The target is UPF0738 protein BPUM_1088 from Bacillus pumilus: MQNRIEIAEATLKEDRLILTTKSEEQIQKAKASGQMLVDSDHFAFVYILENEESFSYLILGEDTWAPLKEAMTLDIPVYLAAEGHSLELIQLHQELHYLIDNIKDNANYGDMEEKVKSTFL

The starting antibody Fv, whose heavy (H:) and light (L:) chains are each numbered sequentially, is: VH: EVQLVQSGAEVKKPGESLKISCKGSGYTFTDYTIAWVRQMPGKGLEWMGMIYPELSLARYSPSFQGQVTISADKSITTAYLQWSSLKASDTAMYYCARRELSLKHALRYWGQGTLVTVSS VL: DIVMTQTPLSSPVTLGQPASISCRSSQSLVHSNGNNRLSWLQQRPGQPPRLLIYKASNRASGVPDRFSGSGAGTDFTLKISRVEAEDVGVYYCMQTLRVPLTFGGGTKVEIK

Backbone model:
Amino acid sequence: MQNRIEIAEATLKEDRLILTTKSEEQIQKAKASGQMLVDSDHFAFVYILENEESFSYLILGEDTWAPLKEAMTLDIPVYLAAEGHSLELIQLHQELHYLIDNIKDNANYGDMEEKVKSTFL
Amino acid sequence: EVQLVQSGAEVKKPGESLKISCKGSGYTFTDYTIAWVRQMPGKGLEWMGMIYPELSLARYSPSFQGQVTISADKSITTAYLQWSSLKASDTAMYYCARRELSLKHALRYWGQGTLVTVSS
Amino acid sequence: DIVMTQTPLSSPVTLGQPASISCRSSQSLVHSNGNNRLSWLQQRPGQPPRLLIYKASNRASGVPDRFSGSGAGTDFTLKISRVEAEDVGVYYCMQTLRVPLTFGGGTKVEIK
């Protein structure tokens, strides 16, 4: 099973944001951890998914940031979806707020600081 | 046999840098996170943060954000804890521990600890 | 952050008698799948911590059956049915539901 999951498209609906990936096998048995990381070298947030014995890493690159900002503003849930399966990304708003706050005041994040400020703040 | 072996004790002066290590063996290193836990002399346990070795990305406790750097080198199955400028208040025992997804994130395997003493 | 409060701070116990340690969390530790994300650790003098209990009540491999965990939600208990000399040390509860992971302040078990 591929351990990195890329987003193919983001679809904003009235009551949720849908982040679509290419294959259902990437999310079929995964659970949302409610934990995120920052990958400043690749200008991405990473949402941790838990399989039975390992992790999968949902890569939230810059092209997902505008939809994510809108979902935070509207306070609507965000889902990861593929071919009839969906998984709510629990705690995403709380985690993203926390990480953004860390980034905006921290030179250790390099160029990511400005990119985050321009999109989220 | 799963083992976490830490680097040896350190005696340092304030302002010096330090990087201590935790080498994992007997398992697939990238399948687990490594946590760092501080224990100040005579005190309890404090979770400092953890590393996801596959990505070499860390998550920190707010109390330690910006105070230390947690990293890993998966090619040698080793996690690191690093200070750019030590303070006397960094004097403590530092443990690494493997976080167990199958045990719902319990810390099952622990390193032996690295005593760091920072004094002028 | 989830605050973990342990009582008592110190538990002097006569050999062969029971000990009971309480842990309270500031938020429920129940995961959406129903299990409680609470662990108990033992730290013997001069040694690293050792996992005793996970998911509130499951003994880790190699842990004697005189150790038992109970409780749910915000209130948890570790019991030692008959304290032995090797049980001297400090016991910590730890929540594993949310980052940052947090520990109780510890309970020292000692022989009186």
């Amino acid at each position: 099973m591929q351990n990195r999951i890329e987003i193919a498209e983001a679809t904003l609906k009235e009551d949720r944001l849908i982040l679509t990936t290419k294959s259902e096998e990437q999310i079929q048995k995964a659970k949302a951890s409610g934990q995120m990381l920052v990958d400043s070298d690749h200008f991405a947030f990473v949402y941790i998914l838990e399989n039975e014995e390992s992790f999968s890493y949902l890569i939230l690159g810059e092209d997902t940031w505008a939809p994510l900002k809108e979902a935070m503003t509207l306070d609507i849930p965000v889902y990861l979806a593929a071919e009839g399966h969906s998984l709510e990304l629990i705690q995403l708003h709380q985690e993203l707020h926390y990480l953004i706050d860390n980034i905006k005041d921290n030179a250790n994040y390099g160029d990511m600081e400005e990119k985050v400020k321009s999109t989220f703040l | 046999e799963v083992q976490l072996v830490q680097s040896g004790a350190e005696v340092k002066k304030p302002g010096e840098s330090l990087k201590i290590s935790c080498k994992g063996s007997g398992y697939t290193f990238t399948d687990y996170t490594i946590a760092w836990v501080r224990q100040m002399p005579g005190k309890g346990l404090e979770w400092m943060g953890m590393i996801y070795p596959e990505l070499s990305l860390a998550r920190y406790s707010p109390s330690f954000q910006g105070q230390v750097t947690i990293s890993a080198d998966k090619s040698i199955t080793t996690a690191y804890l690093q200070w750019s400028s030590l303070k006397a208040s960094d004097t403590a025992m530092y443990y690494c521990a493997r976080r167990e997804l199958s045990l719902k994130h319990a810390l099952r395997y622990w390193g032996q600890g690295t005593l760091v003493t920072v004094s002028s | 952050d989830i605050v973990m409060t342990q009582t008592p701070l110190s538990s002097p116990v006569t050999l062969g008698q029971p000990a009971s340690i309480s842990c309270r969390s500031s938020q429920s530790l129940v995961h959406s799948n129903g299990n409680n994300r609470l662990s108990w650790l033992q730290q013997r003098p001069g040694q690293p911590p050792r996992l005793l209990i996970y998911k509130a009540s499951n003994r880790a491999s190699g842990v004697p059956d005189r150790f038992s965990g109970s409780g749910a939600g915000t209130d948890f208990t570790l019991k030692i049915s008959r304290v032995e000399a090797e049980d001297v040390g400090v016991y910590y509860c730890m929540q594993t539901l949310r980052v940052p992971l947090t520990f109780g302040g510890g309970t020292k078990v000692e022989i009186k």

All structures and effects described here come from computation, not from experiment.

How is predicted binding affected by H:L101H, L:S32T and L:V99L together? Negatively, so the starting design remains the incumbent, the best design so far. In CDR-H3, H:L101 rests against target E50, E53 and S54. Histidine keeps these contacts, adds F55 and hydrogen bonds to the target backbone at N51 and E52. Position L:32 stays clear of the target, and L:99 meets target Q35 with either side chain. The contacts do not explain the loss.

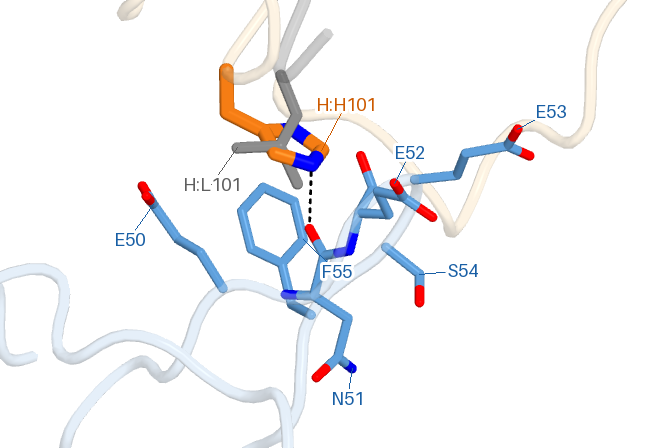
H:L101H beside target E50 to F55, with the old side chain gray, the new one orange and target residues blue. Dashes in these pictures mark polar contacts in a single prediction; some don't hold up in repeat predictions, and the text doesn't count them.

Does the H:L57K, H:R99H, H:L101N mutant gain or lose affinity compared with the incumbent? It is predicted to lose affinity and is discarded. In CDR-H2, H:L57 lies along target strand residues L37, V38 and D39, whereas lysine meets only L37. H:R99H removes a glancing contact with target Q35, and H:L101N exchanges the leucine's contacts for target F55 and a hydrogen bond to the S54 backbone. Poorer coverage of the strand may be responsible, but no mutation is isolated.

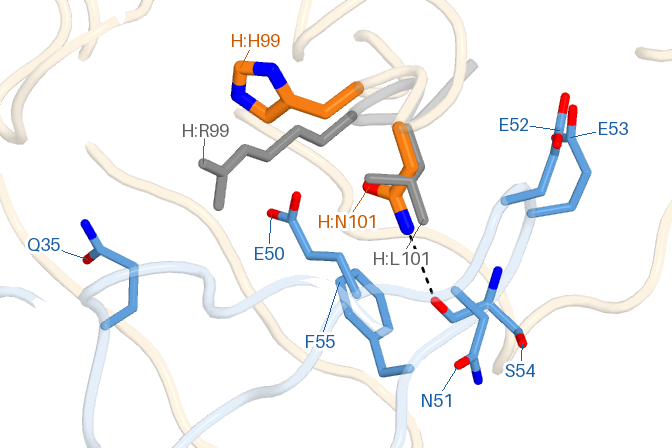
H:L101N and H:R99H with target Q35 and E50 to F55.

If we swap in H:T33V, does the binder hold the target any differently? Yes, its modelled hold weakens, and threonine stays. Both side chains reach target F55 from CDR-H1. Valine replaces a hydroxyl with a methyl, which might seem to suit an aromatic neighbor, and the contacts give no clear reason why it fares worse.

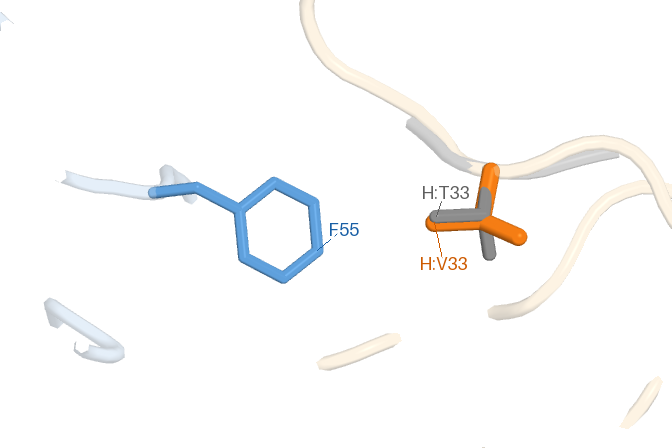
H:T33V with target F55.

How does the H:T33Y mutant bind compared with the incumbent? About equally well in the prediction, so the incumbent stands. The tyrosine meets target L37 instead of F55, and the antibody adopts a different pose. The large ring probably cannot simply occupy the threonine's place.

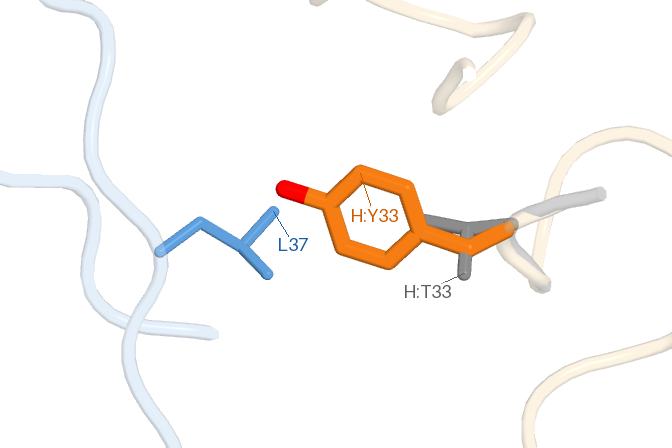
H:T33Y with target L37, the old binder laid onto the new pose.

Would H:T33V, H:L101H, H:S102I and L:H31F tighten or loosen the grip? They are predicted to tighten it, and all four are carried forward. Previously idle positions now engage: H:I102 lies against target K31, E50, N51 and E52, while L:F31 in CDR-L1 covers target K31, A32 and S33. H:V33 keeps target F55, H:H101 spans target E52 to F55, and L:R37 gains a salt bridge to target E50. Since H:T33V alone is unfavorable, the newly buried surface is a plausible source of the gain, though the credit cannot be divided.

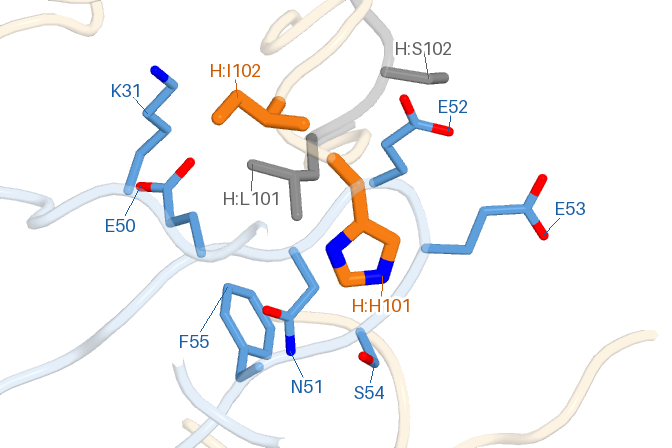
H:L101H and H:S102I with target K31 and E50 to F55.

Does the H:E100D, L:S32T, L:L97T mutant bind less or more avidly than the incumbent? About as avidly, by computation, and it is not adopted. Neither acid at H:100 makes lasting contact, L:32 only grazes the target before and after, and L:L97T gives up faint contacts with target S33 and Q35. Nearby, H:H101 gains hydrogen bonds to the target backbone while H:I102 loses some packing, shifts that may offset each other.

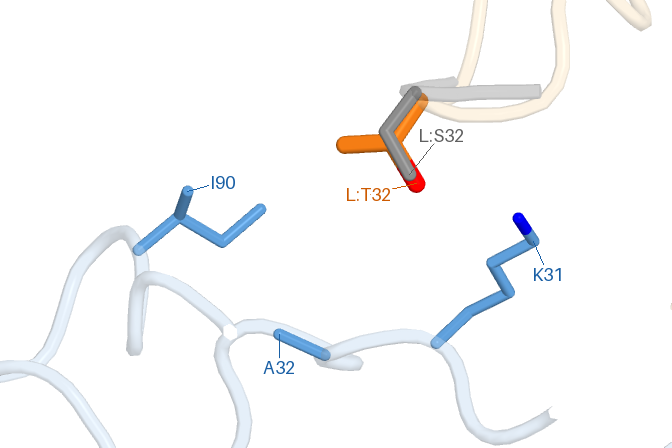
L:S32T with target K31, A32 and I90.

How is predicted binding affected by H:H101N? Positively, and this mutant becomes the incumbent. The histidine leans on target E52, E53, S54 and F55, whereas the smaller asparagine hydrogen bonds to the E53 backbone. H:D31 also gains packing and a hydrogen bond with target S54. This mutation stands alone, so it earns the credit. A compact amide may let the neighboring antibody loops settle better against this target turn.

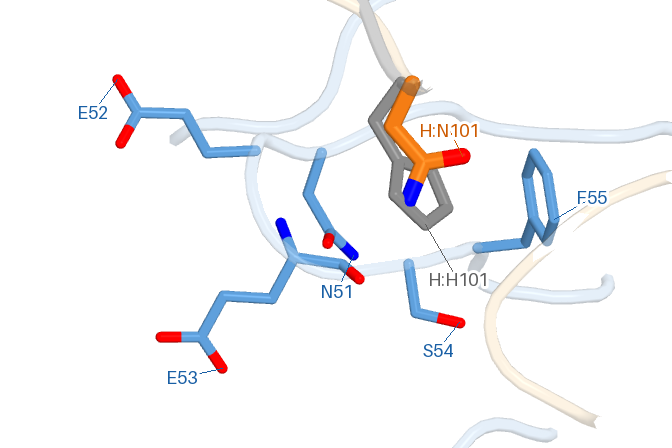
H:H101N with target N51 to F55.

Does the H:N101K, H:K104E, L:F31H, L:V99A mutant gain or lose affinity? It loses a great deal of predicted affinity and is dropped. Lysine looks suited to the acidic turn, and it does contact target E50 and E52, but it bonds to the backbone of N51 and E52 instead of E53, and the bond from H:D31 to target S54 disappears. L:F31H reduces packing against target K31 and S33 to a brush with S33, and L:V99A lets go of target Q35. H:104 is unengaged either way. Losses on both chains probably add up.

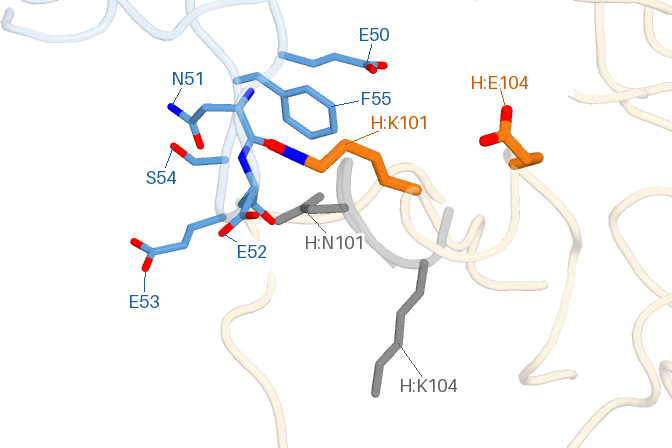
H:N101K and H:K104E with target E50 to F55.

If we swap in H:Y32L, H:V33Y, H:I102Y and L:S32E, does the binder hold on any differently? Yes, it is expected to hold less well, so the incumbent stays. Locally, much looks attractive: H:L32 meets target F55 more fully than the tyrosine does, H:Y33 retains that same partner, H:Y102 trades contact with target N51 for a backbone bond to E52, and L:E32 turns a passing contact with target K31 into a salt bridge. However, the hydrogen bonds from H:N101 to target E53 and from H:D31 to target S54 vanish, which may outweigh these additions.

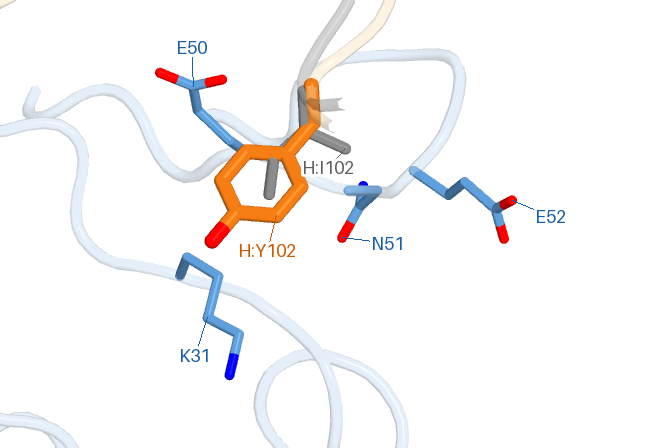
H:I102Y with target K31, E50, N51 and E52.

How does the H:L57N, H:N101K, L:S32Q, L:R37Y mutant bind compared with the incumbent? Far more weakly in the prediction, and it is rejected. No reliable bound arrangement emerges, so only the old contacts can be read. H:L57 covers target L37 and D39, H:N101 bonds to the target E53 backbone, L:R37 pairs with target E50, and L:S32 skims target K31. Disturbing hydrophobic packing, hydrogen bonding and charge pairing at once may remove too much support.

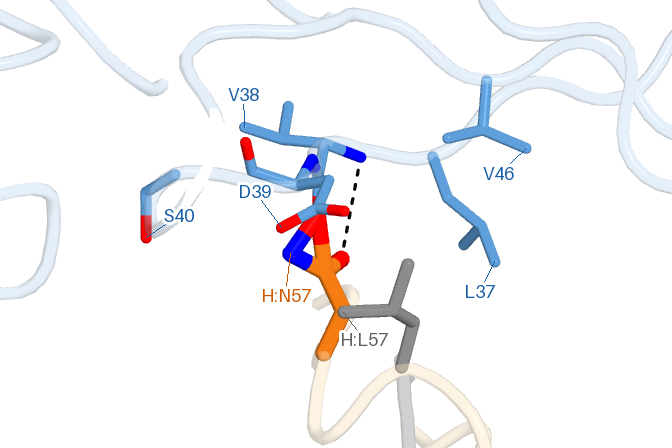
H:L57N with target L37 to S40 and V46.

Would H:L57I tighten or loosen the grip? Loosen it, according to the model, so leucine is kept. Isoleucine retains target L37 and D39 and even adds V38, but elsewhere H:D31 loses its bond to target S54 and H:R59 leaves target L99. Branching closer to the backbone may shift how the antibody sits on the strand. Equal size and similar hydrophobicity do not make side chains interchangeable.

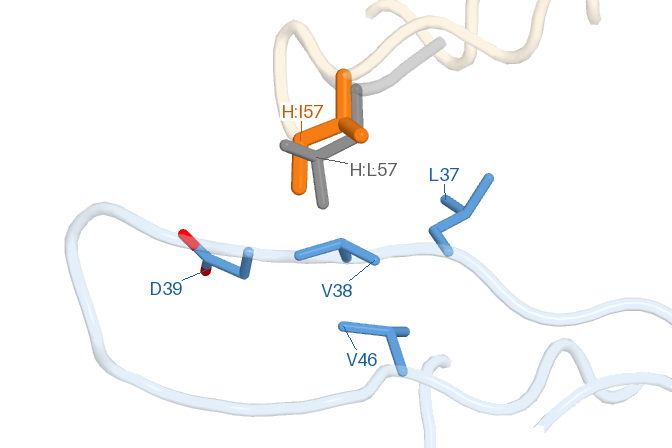
H:L57I with target L37, V38, D39 and V46.

Does the H:D31N, H:I102Q, L:N33Q mutant bind less or more avidly? Slightly more avidly, as computed, and it becomes the incumbent. H:N31 hydrogen bonds to the target E53 backbone instead of S54 and lies against both residues; removing a negative charge beside this acidic turn may help. H:Q102 gives up the isoleucine's broad packing but bonds through its own backbone to target E50, while L:N33Q drops a marginal contact with target K31. H:R99 now engages target Q35 and E50, although H:N101 loses its hydrogen bond. Such trades are consistent with a small net gain.

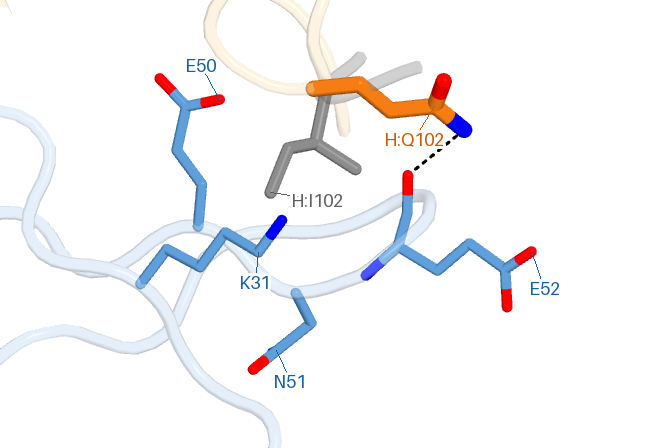
H:I102Q with target K31, E50, N51 and E52.

How is predicted binding affected by H:Y52M, H:N101M and L:F31H? Very negatively, and none is kept. The mutant cannot be placed on the target with confidence. In the incumbent, H:Y52 hydrogen bonds to target Q35 and sets its ring against L37, I48 and F55, a combination methionine cannot reproduce. H:N101 touches target F55, and L:F31 covers target S33, G34, I90 and Q91. Replacing either the tyrosine or the phenylalanine could be costly, but their effects are not separated.

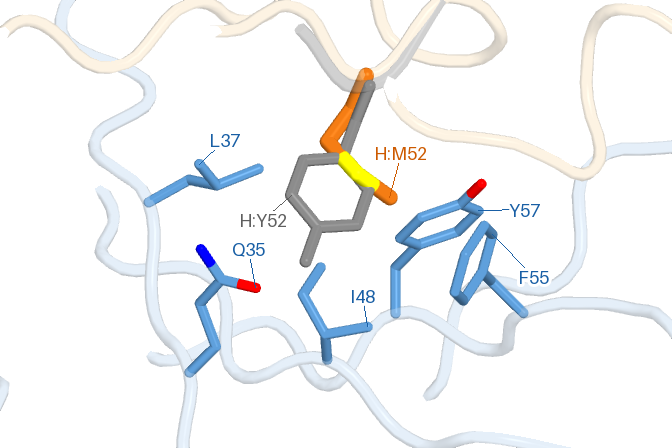
H:Y52M with target Q35, L37, I48, F55 and Y57.

Does the H:N31D, H:R99Q, H:L103G mutant gain or lose affinity? Neither; predicted affinity is roughly conserved, and the incumbent remains. H:D31 still lies against target E53 and S54 but lacks the backbone bond. H:Q99 loses the salt bridge to target E50 and only grazes Q35. H:G103 sheds the leucine's packing against target K31 and E50, yet keeps its backbone bond to E50, which needs no side chain. H:Q102 picks up target E52, but the contacts do not fully explain why these losses cost so little.

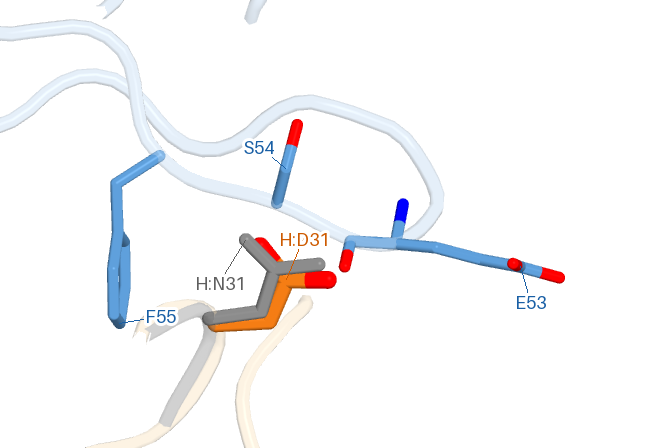
H:N31D with target E53, S54 and F55.

If we swap in H:N101I, L:R37H and L:R98Q, does the hold change? Yes, the predicted hold slackens, and the mutant is set aside. H:I101 extends contact from target F55 to E50, E53 and S54, while H:N31 loses target E53 and H:R99 loses its salt bridge. L:R37H removes a bond to the target S33 backbone, and L:R98Q keeps a hydrogen bond to target Q94 without the packing. The added nonpolar contact on an acidic surface may not repay the polar interactions lost.

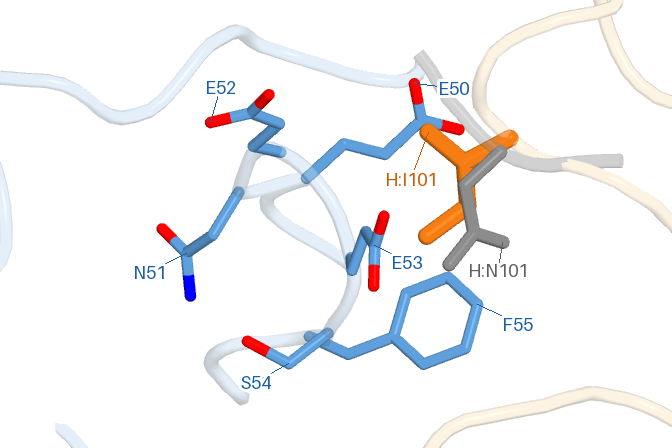
H:N101I with target E50 to F55.

How does the H:E54H, H:R99I, H:H105R, L:T96L mutant bind compared with the incumbent? More weakly in the model, so the incumbent stands. H:H54 keeps target Y57 and adds Q2, but H:I99 abandons target Q35 and E50. H:H105R moves a hydrogen bond from target E50 to Q35, while H:Y52 loses its bond to that glutamine and L:T96L loses a light touch on it. A thinner polar network around target Q35 and E50 is a possible cause.

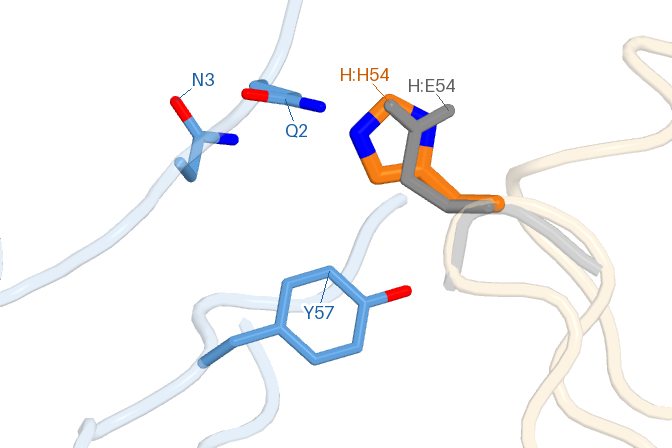
H:E54H with target Q2, N3 and Y57.

The best design overall, predicted to bind far better than the start, carries H:D31N, H:T33V, H:L101N, H:S102Q, L:H31F and L:N33Q: VH: EVQLVQSGAEVKKPGESLKISCKGSGYTFTNYVIAWVRQMPGKGLEWMGMIYPELSLARYSPSFQGQVTISADKSITTAYLQWSSLKASDTAMYYCARRENQLKHALRYWGQGTLVTVSS VL: DIVMTQTPLSSPVTLGQPASISCRSSQSLVFSQGNNRLSWLQQRPGQPPRLLIYKASNRASGVPDRFSGSGAGTDFTLKISRVEAEDVGVYYCMQTLRVPLTFGGGTKVEIK

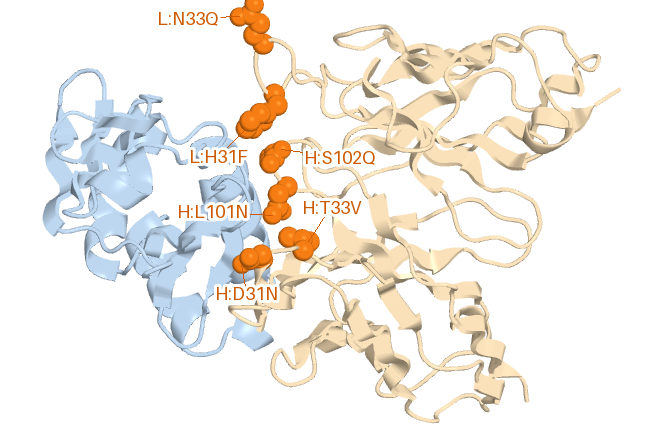
The final complex, with the target pale blue, the binder pale orange and side chains that differ from the start as orange spheres.

The predictions favor a binder that covers the target's hydrophobic strand residues L37, I48 and F55 and meets the adjoining acidic turn with polar groups. On the strands, that means tyrosine at H:52, which also bonds to target Q35, and leucine in preference to isoleucine at H:57. H:R59 pairs with target E95, though no mutation tests it. At the turn, the clearest preference is asparagine over histidine at H:101. Amides at H:31 and H:102, phenylalanine at L:31 and arginine at L:37 are supported only by combined mutations. Target E50 is served by the backbone of H:102 and H:103, along with H:H105 and H:R99, although that arginine can be spared in one combination.

The predictions disfavor combinations that put lysine or a hydrophobic residue at H:101, a polar residue at H:57, methionine at H:52 or histidine back at L:31. Valine at H:33 is unfavorable on its own, despite its presence in the best design. Extra contacts at a mutated position are no guarantee of better predicted binding, especially when hydrogen bonds to the target turn are lost elsewhere.